Nanobody mutations at the interface with a DUF3630 family protein

The target is a DUF3630 family protein from Burkholderiaceae, with the sequence: MDHPLYKLLKKLDEKRLYYSLSRHRSDTILVSVTLVGMRVEVDVFDDGRMDVSCFRGDESVEGFEDLAYALIAEYGD

The starting nanobody, numbered sequentially along its chain, is: QLQLVESGGGLVQAGGSMRLSCAASRNIRYFPVGWHRQAPGKQRELVAKIQVARTTYADSVKGRFTISRDNTKNTVYLQMNSLKVEDTAVYYCAAYDGENEEEYWGQGTQVTVSS

The two are predicted to dock like this:
Amino acid sequence: MDHPLYKLLKKLDEKRLYYSLSRHRSDTILVSVTLVGMRVEVDVFDDGRMDVSCFRGDESVEGFEDLAYALIAEYGD
Amino acid sequence: QLQLVESGGGLVQAGGSMRLSCAASRNIRYFPVGWHRQAPGKQRELVAKIQVARTTYADSVKGRFTISRDNTKNTVYLQMNSLKVEDTAVYYCAAYDGENEEEYWGQGTQVTVSS
Repeated sequence: MDHPLYKLLKKLDEKRLYYSLSRHRSDTILVSVTLVGMRVEVDVFDDGRMDVSCFRGDESVEGFEDLAYALIAEYGD
Repeated sequence: QLQLVESGGGLVQAGGSMRLSCAASRNIRYFPVGWHRQAPGKQRELVAKIQVARTTYADSVKGRFTISRDNTKNTVYLQMNSLKVEDTAVYYCAAYDGENEEEYWGQGTQVTVSS
């Protein structure tokens, strides 16, 4: 409804995916999502941008907001 | 706001090969994209789906069909080998926008496999 962070968290909740929140920079909140066989890190910036990193074993994939929602659709309920 | 256009269909002899293309009007590099088919008098069925991490095939096409994605062209392909008469159908591509929860469909392309 407001900042894109809350839209993301609401979708994660709706799809029953586990996540944690942490903060290591003043302009960013890290949303860490654990999926089967994959770890996803979503850096949500204060301006609403998202940087997404997906880790499967020793491989990684980088992307943005659309990747986050694609993974939620693939792995969520 | 997203348009999908299938192409590459036509007439082919049994045992032959054909590649279908699903061209998108904008970037869909992470969208789940599926190829579906509908033969006359039958229900539409999923044939193949490509997602971020997974690729899925119907049992009837495993080993013969391959779905792939070229994000530089916003295009998803279905390579169909060892075609059978029972593969005759209209083939549709569909893409899912998970952020907005919207599904988009193309108009379809006819594939006819003759014996």

All structures and binding outcomes here are a computer model's predictions about the interface, and none is measured.

The first mutant carries Y30F in CDR1 of the nanobody. The starting design has no reliable placement on the target, so the tyrosine has no contacts to describe. Predicted binding is greatly improved, and this mutant becomes the baseline. F30 lies against target residues V61, G63, D66 and L67. The mutation removes only a hydroxyl group, which suggests that this partly hydrophobic patch suits an aromatic ring but accommodates a polar tip poorly.

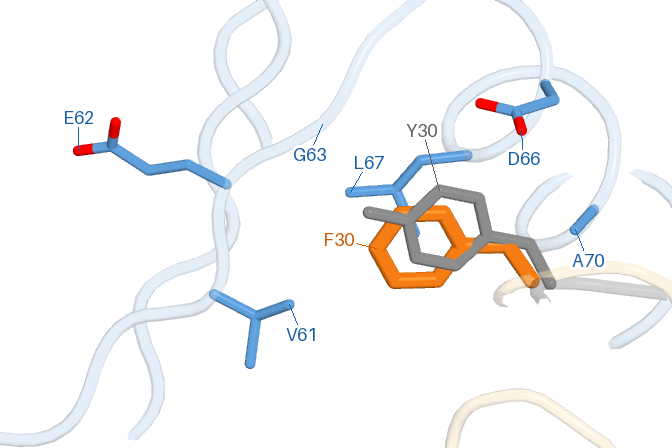
Y30F is shown near target residues V61, G63, D66 and L67, with the old side chain in gray, the new one in orange and the target's residues in blue. Throughout, dashed lines are the polar contacts of just the one model drawn; the text goes by what most predictions agree on, which may be fewer bonds.

F30R/G98R replaces that phenylalanine together with a CDR3 glycine that only grazes target Y69. Computed binding goes down sharply, and the model cannot place the nanobody with confidence. A charged arginine is probably a poor substitute for a ring beside target V61 and L67, although the added bulk at position 98 could also be responsible.

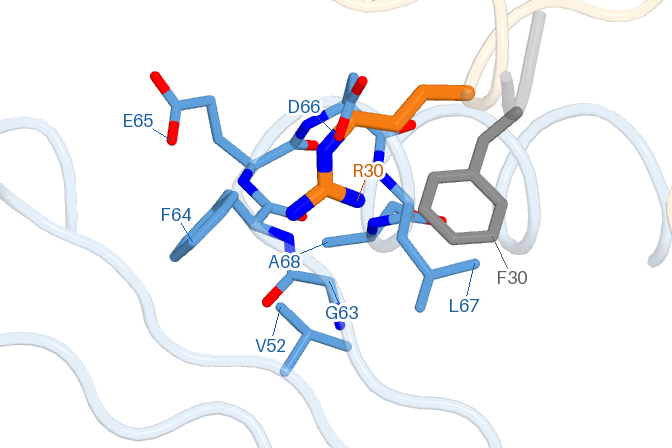
F30R is laid onto the baseline pose, near target residues G63, D66 and L67.

In R54F/E99K, two charged nanobody residues change. R54, in CDR2, rests against target E74 and engages it through a salt bridge and hydrogen bonds involving the backbone. E99, in CDR3, pairs with target K7 and touches Y69, while lying near the similarly charged E65. The mutant scores far below the baseline and has no dependable binding geometry. Neither new side chain can make the original salt bridge, which may outweigh any relief of the repulsion from E65.

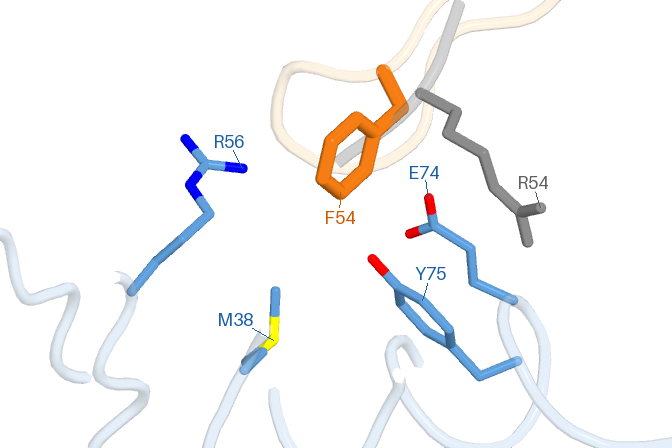
R54F is overlaid on the baseline pose with target residues M38, R56, E74 and Y75.

Q51N shortens a CDR2 glutamine that leans on target E74. The result is a large predicted loss, with the complex left poorly defined. Asparagine keeps the amide but has one methylene group fewer, so the reach of this side chain may matter, either for meeting E74 or for supporting the loop.

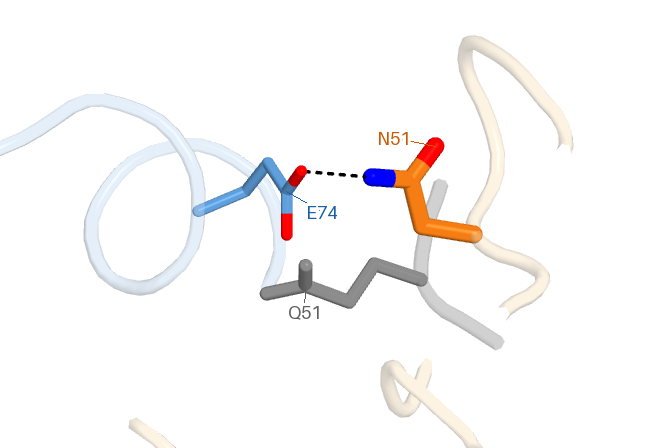
Q51N is shown beside target residue E74.

The next mutant is Y96H/E99D. In the baseline, nanobody Y96 contacts target A73, while E99 forms its salt bridge to target K7 and lies against Y69. Predicted binding is strongly reduced, and no trustworthy pose emerges. Histidine offers a smaller, more polar ring, and aspartate holds the same charge on a shorter arm. Either could loosen the fit of CDR3, but their effects cannot be separated here.

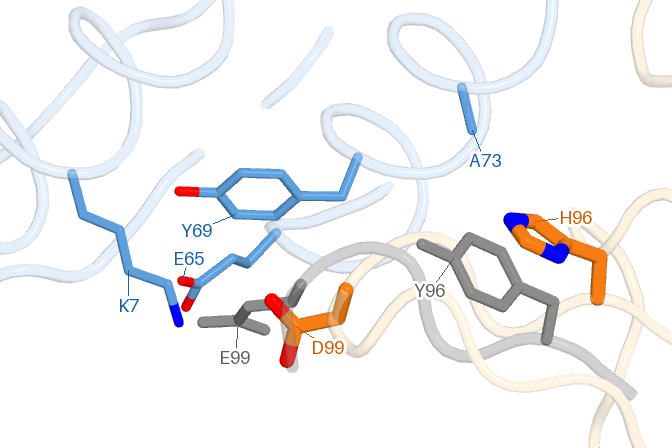
Y96H and E99D appear with target residues K7, E65, Y69 and A73.

R54Y/N100W puts aromatic residues in place of the arginine paired with target E74 and a CDR3 asparagine in marginal contact with target K7. This mutant falls far below the baseline in computed binding, and its position on the target is uncertain. Loss of the charge pair with E74 is a plausible cause, as is difficulty in fitting a bulky tryptophan into CDR3.

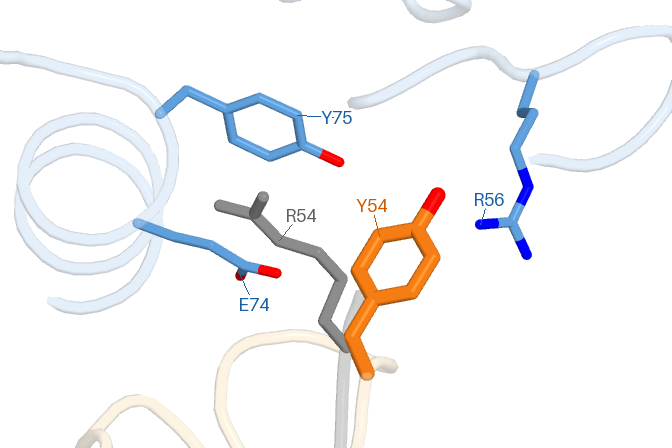
R54Y is laid onto the baseline pose beside target residues R56, E74 and Y75.

G98A adds a methyl group to the CDR3 glycine that just brushes target Y69. Computed binding goes up, and the baseline now carries Y30F/G98A. A98 sits against the Y69 side chain. Elsewhere, nanobody Y96 loses most of its contact with target A73, and nanobody E101 is no longer close to the like charge of target E14. The methyl group probably fills a small gap, and alanine may also make the loop less flexible.

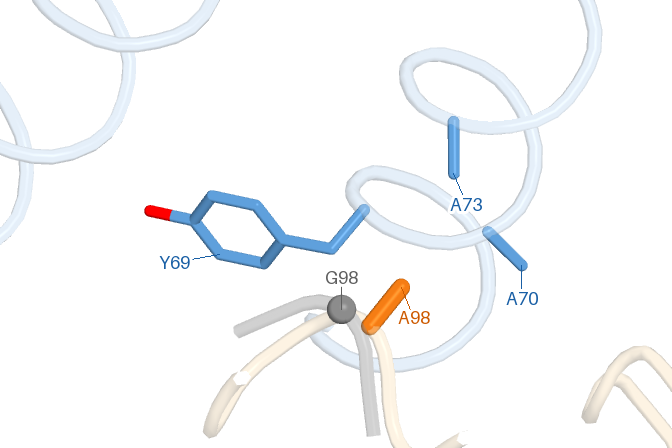
G98A is shown with target residues Y69, A70 and A73.

On this background, F30Y returns the hydroxyl to the ring that contacts target V61, G63 and L67. The mutation is predicted to impair binding severely. Y30 makes a hydrogen bond to the backbone of target E62 and touches D66 and L67, but it no longer rests on V61 and G63. A new hydrogen bond need not be a net benefit, and this one apparently fails to repay the altered packing and the cost of taking a hydroxyl out of water.

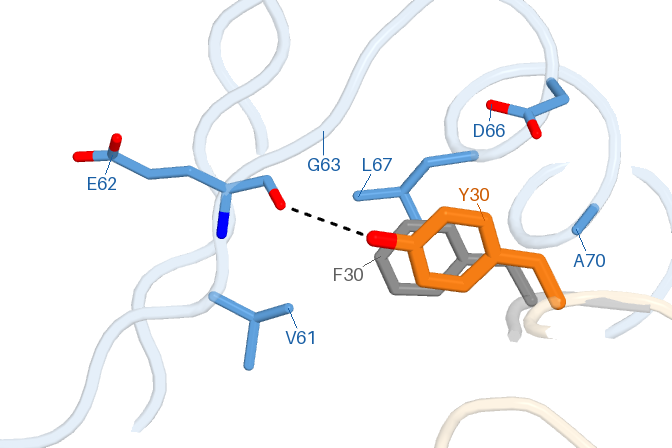
F30Y is drawn among target residues V61, E62, G63, D66 and L67.

Q51H/Y96L alters the glutamine lying against target E74 and the tyrosine that now scarcely reaches target A73. A large predicted loss follows, without a reliable model of the complex. The rigid histidine ring may fit poorly where glutamine did, or Y96 may have a role in supporting CDR3 that leucine cannot fill.

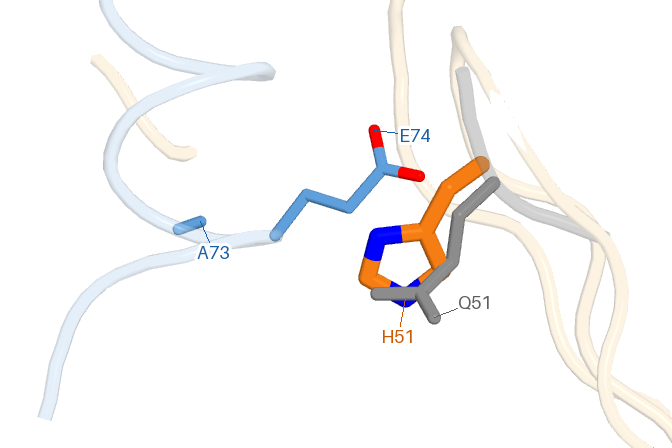
Q51H is shown next to target residues A73 and E74.

Both mutations in V52A/R54H fall in CDR2. Nanobody V52 contacts target L67 and L71 and forms a backbone hydrogen bond to E74, the residue with which R54 makes its salt bridge. The mutant scores far below the baseline, and its contacts cannot be assigned with confidence. Alanine would cover less of the two leucines, and histidine is shorter than arginine and mostly uncharged, so both packing and charge pairing may suffer.

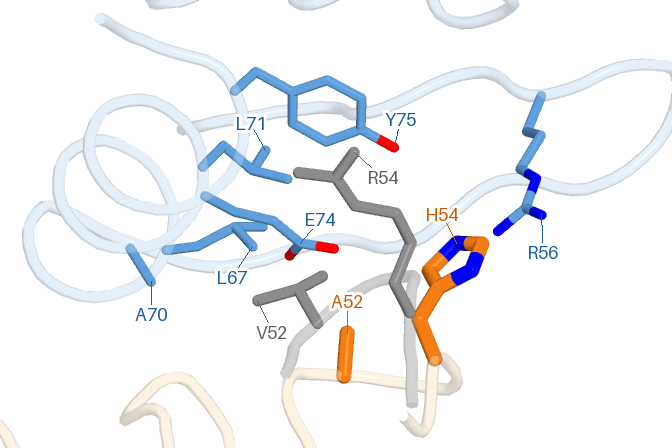
V52A and R54H are overlaid on the baseline pose with target residues L67, L71, E74 and Y75.

R54K exchanges the arginine that bonds with target E74 for another positively charged residue. Predicted binding is essentially unchanged, and the baseline keeps arginine. K54 retains the backbone hydrogen bond to E74 and lies along target E74 and Y75, although the salt bridge and the hydrogen bond to the E74 backbone are gone. The salt bridge itself therefore seems dispensable. A long, flexible, positive side chain may be what matters, though the ring-shaped replacements at this position all came with a second mutation.

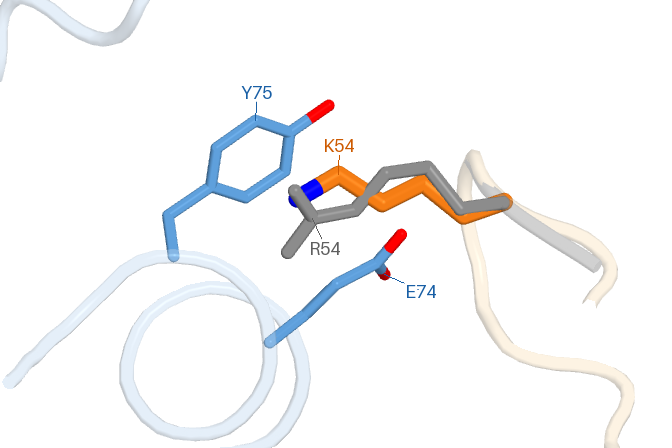
R54K appears beside target residues E74 and Y75.

Q51K introduces a lysine in place of the glutamine that touches target E74. Computed binding goes down, so glutamine stays. K51 still lies against E74 but forms no salt bridge with it, and the contacts do not explain the loss. Placing a positive charge near this glutamate is evidently not enough for a predicted gain.

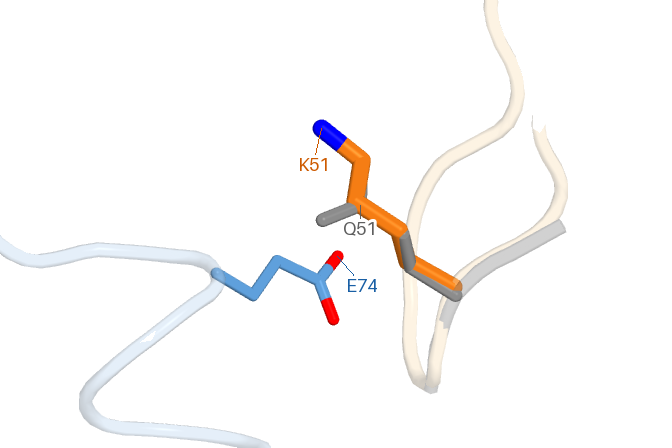
Q51K is drawn with target residue E74.

A53P changes a CDR2 alanine that contacts target Y75 and hydrogen bonds through its backbone to E74. Predicted binding is greatly reduced, and the model finds no convincing arrangement of the two proteins. Proline lacks a backbone amide hydrogen and restricts the shape of the chain, so it probably disrupts the hydrogen bonding between this loop and E74.

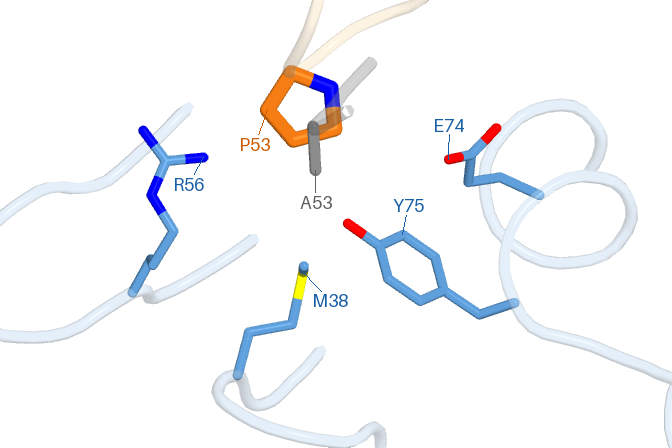
A53P is shown among target residues M38, R56, E74 and Y75.

F30Y/Q51L adds a hydroxyl to the ring on target V61, G63 and L67, and makes the side chain at position 51, beside target E74, nonpolar. The pair is predicted to impair binding heavily, leaving the pose unresolved. F30Y alone already causes a large predicted loss on this baseline, so the mutant says little about leucine at position 51.

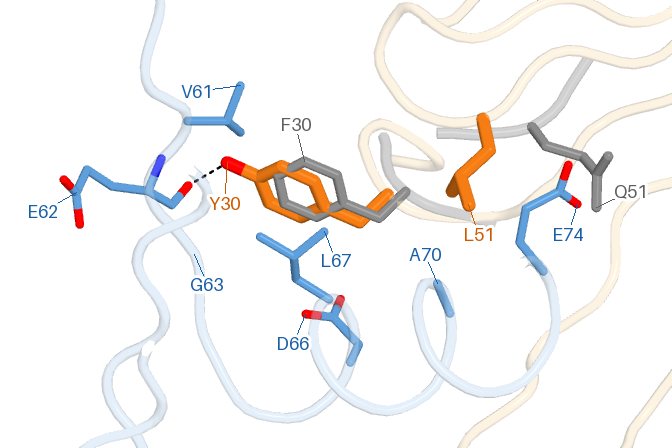
F30Y and Q51L appear with target residues V61, G63, D66, L67 and E74.

With V52N, an amide replaces the valine side chain that rests on target L67 and L71, at a position whose backbone bonds to E74. Computed binding drops steeply, and no well-supported complex remains. Asparagine is close to valine in size but is polar, and the likeliest explanation is that the two leucines offer its amide no hydrogen-bonding partners.

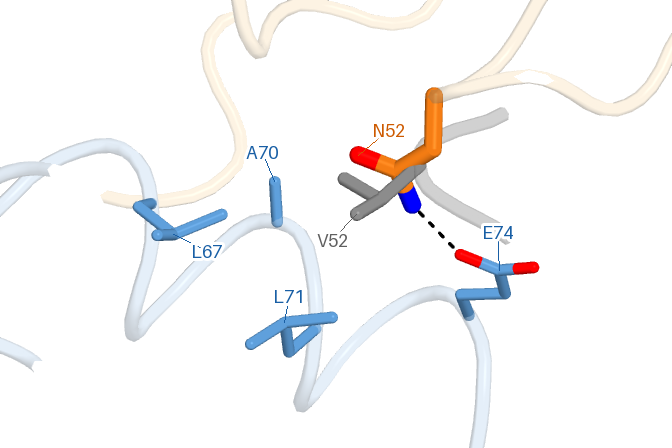
V52N is drawn near target residues L67, A70, L71 and E74.

F31Y/A53T introduces a hydroxyl into both CDR1 and CDR2. Nanobody F31 makes only glancing contact with target D66, while A53 touches target Y75 and bonds through its backbone to E74. Predicted binding is improved, and both mutations enter the baseline. T53 keeps the alanine's contacts, reaches target M38, and adds hydrogen bonds to E74 and Y75. Y31 has no consistent contact with the target, and nanobody E101 again lies near target E14. The new contacts point to threonine as the likelier source of the gain, although neither mutation is tested alone.

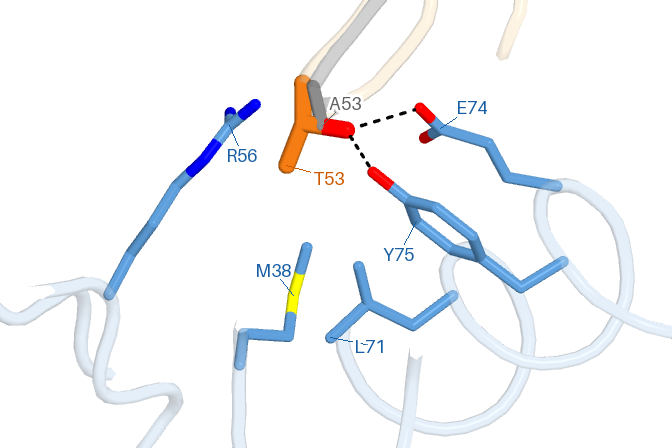
A53T is shown with target residues M38, L71, E74 and Y75.

The best design of the series carries Y30F/F31Y/A53T/G98A. It scores far above the starting nanobody in predicted binding, and its interface is modelled with moderate confidence. Its sequence is: QLQLVESGGGLVQAGGSMRLSCAASRNIRFYPVGWHRQAPGKQRELVAKIQVTRTTYADSVKGRFTISRDNTKNTVYLQMNSLKVEDTAVYYCAAYDAENEEEYWGQGTQVTVSS

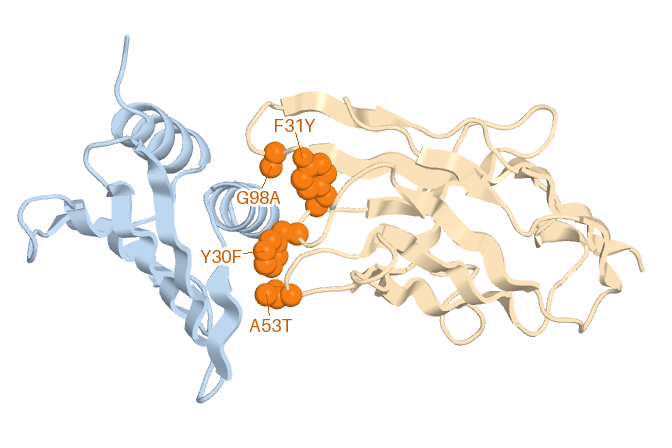
The whole final complex is shown with the target in pale blue, the nanobody in pale orange and the side chains that differ from the start as orange spheres.

Against this target, the predictions favor nonpolar side chains around L67. Nanobody position 30 does best with phenylalanine, which covers target V61, G63, D66 and L67, and position 52 with valine, which meets target L67, A70 and L71. Next to this patch, CDR2 gathers around target E74, with backbone hydrogen bonds from positions 52, 53 and 54. The favored side chains there are glutamine at 51, a small residue at 53, probably best as threonine, and a long positive residue at 54, where arginine and lysine perform about equally. In CDR3, alanine is preferred to glycine at position 98, against target Y69. In the final model, nanobody E99 also contacts target K7, E65 and Y69, and nanobody E101 forms a salt bridge with target K11, although no mutant isolates the contribution of either glutamate.

The predictions argue most clearly against tyrosine at nanobody position 30, asparagine or lysine at 51, asparagine at 52 and proline at 53. Rings at 54, arginine at 30 or 98, and replacements of Y96 or E99 also accompany large predicted losses, but only in double mutants, so those warnings are less certain. Overall, the models favor small adjustments of fit that keep polar groups off the hydrophobic patch and leave the CDR2 backbone free to bond with target E74.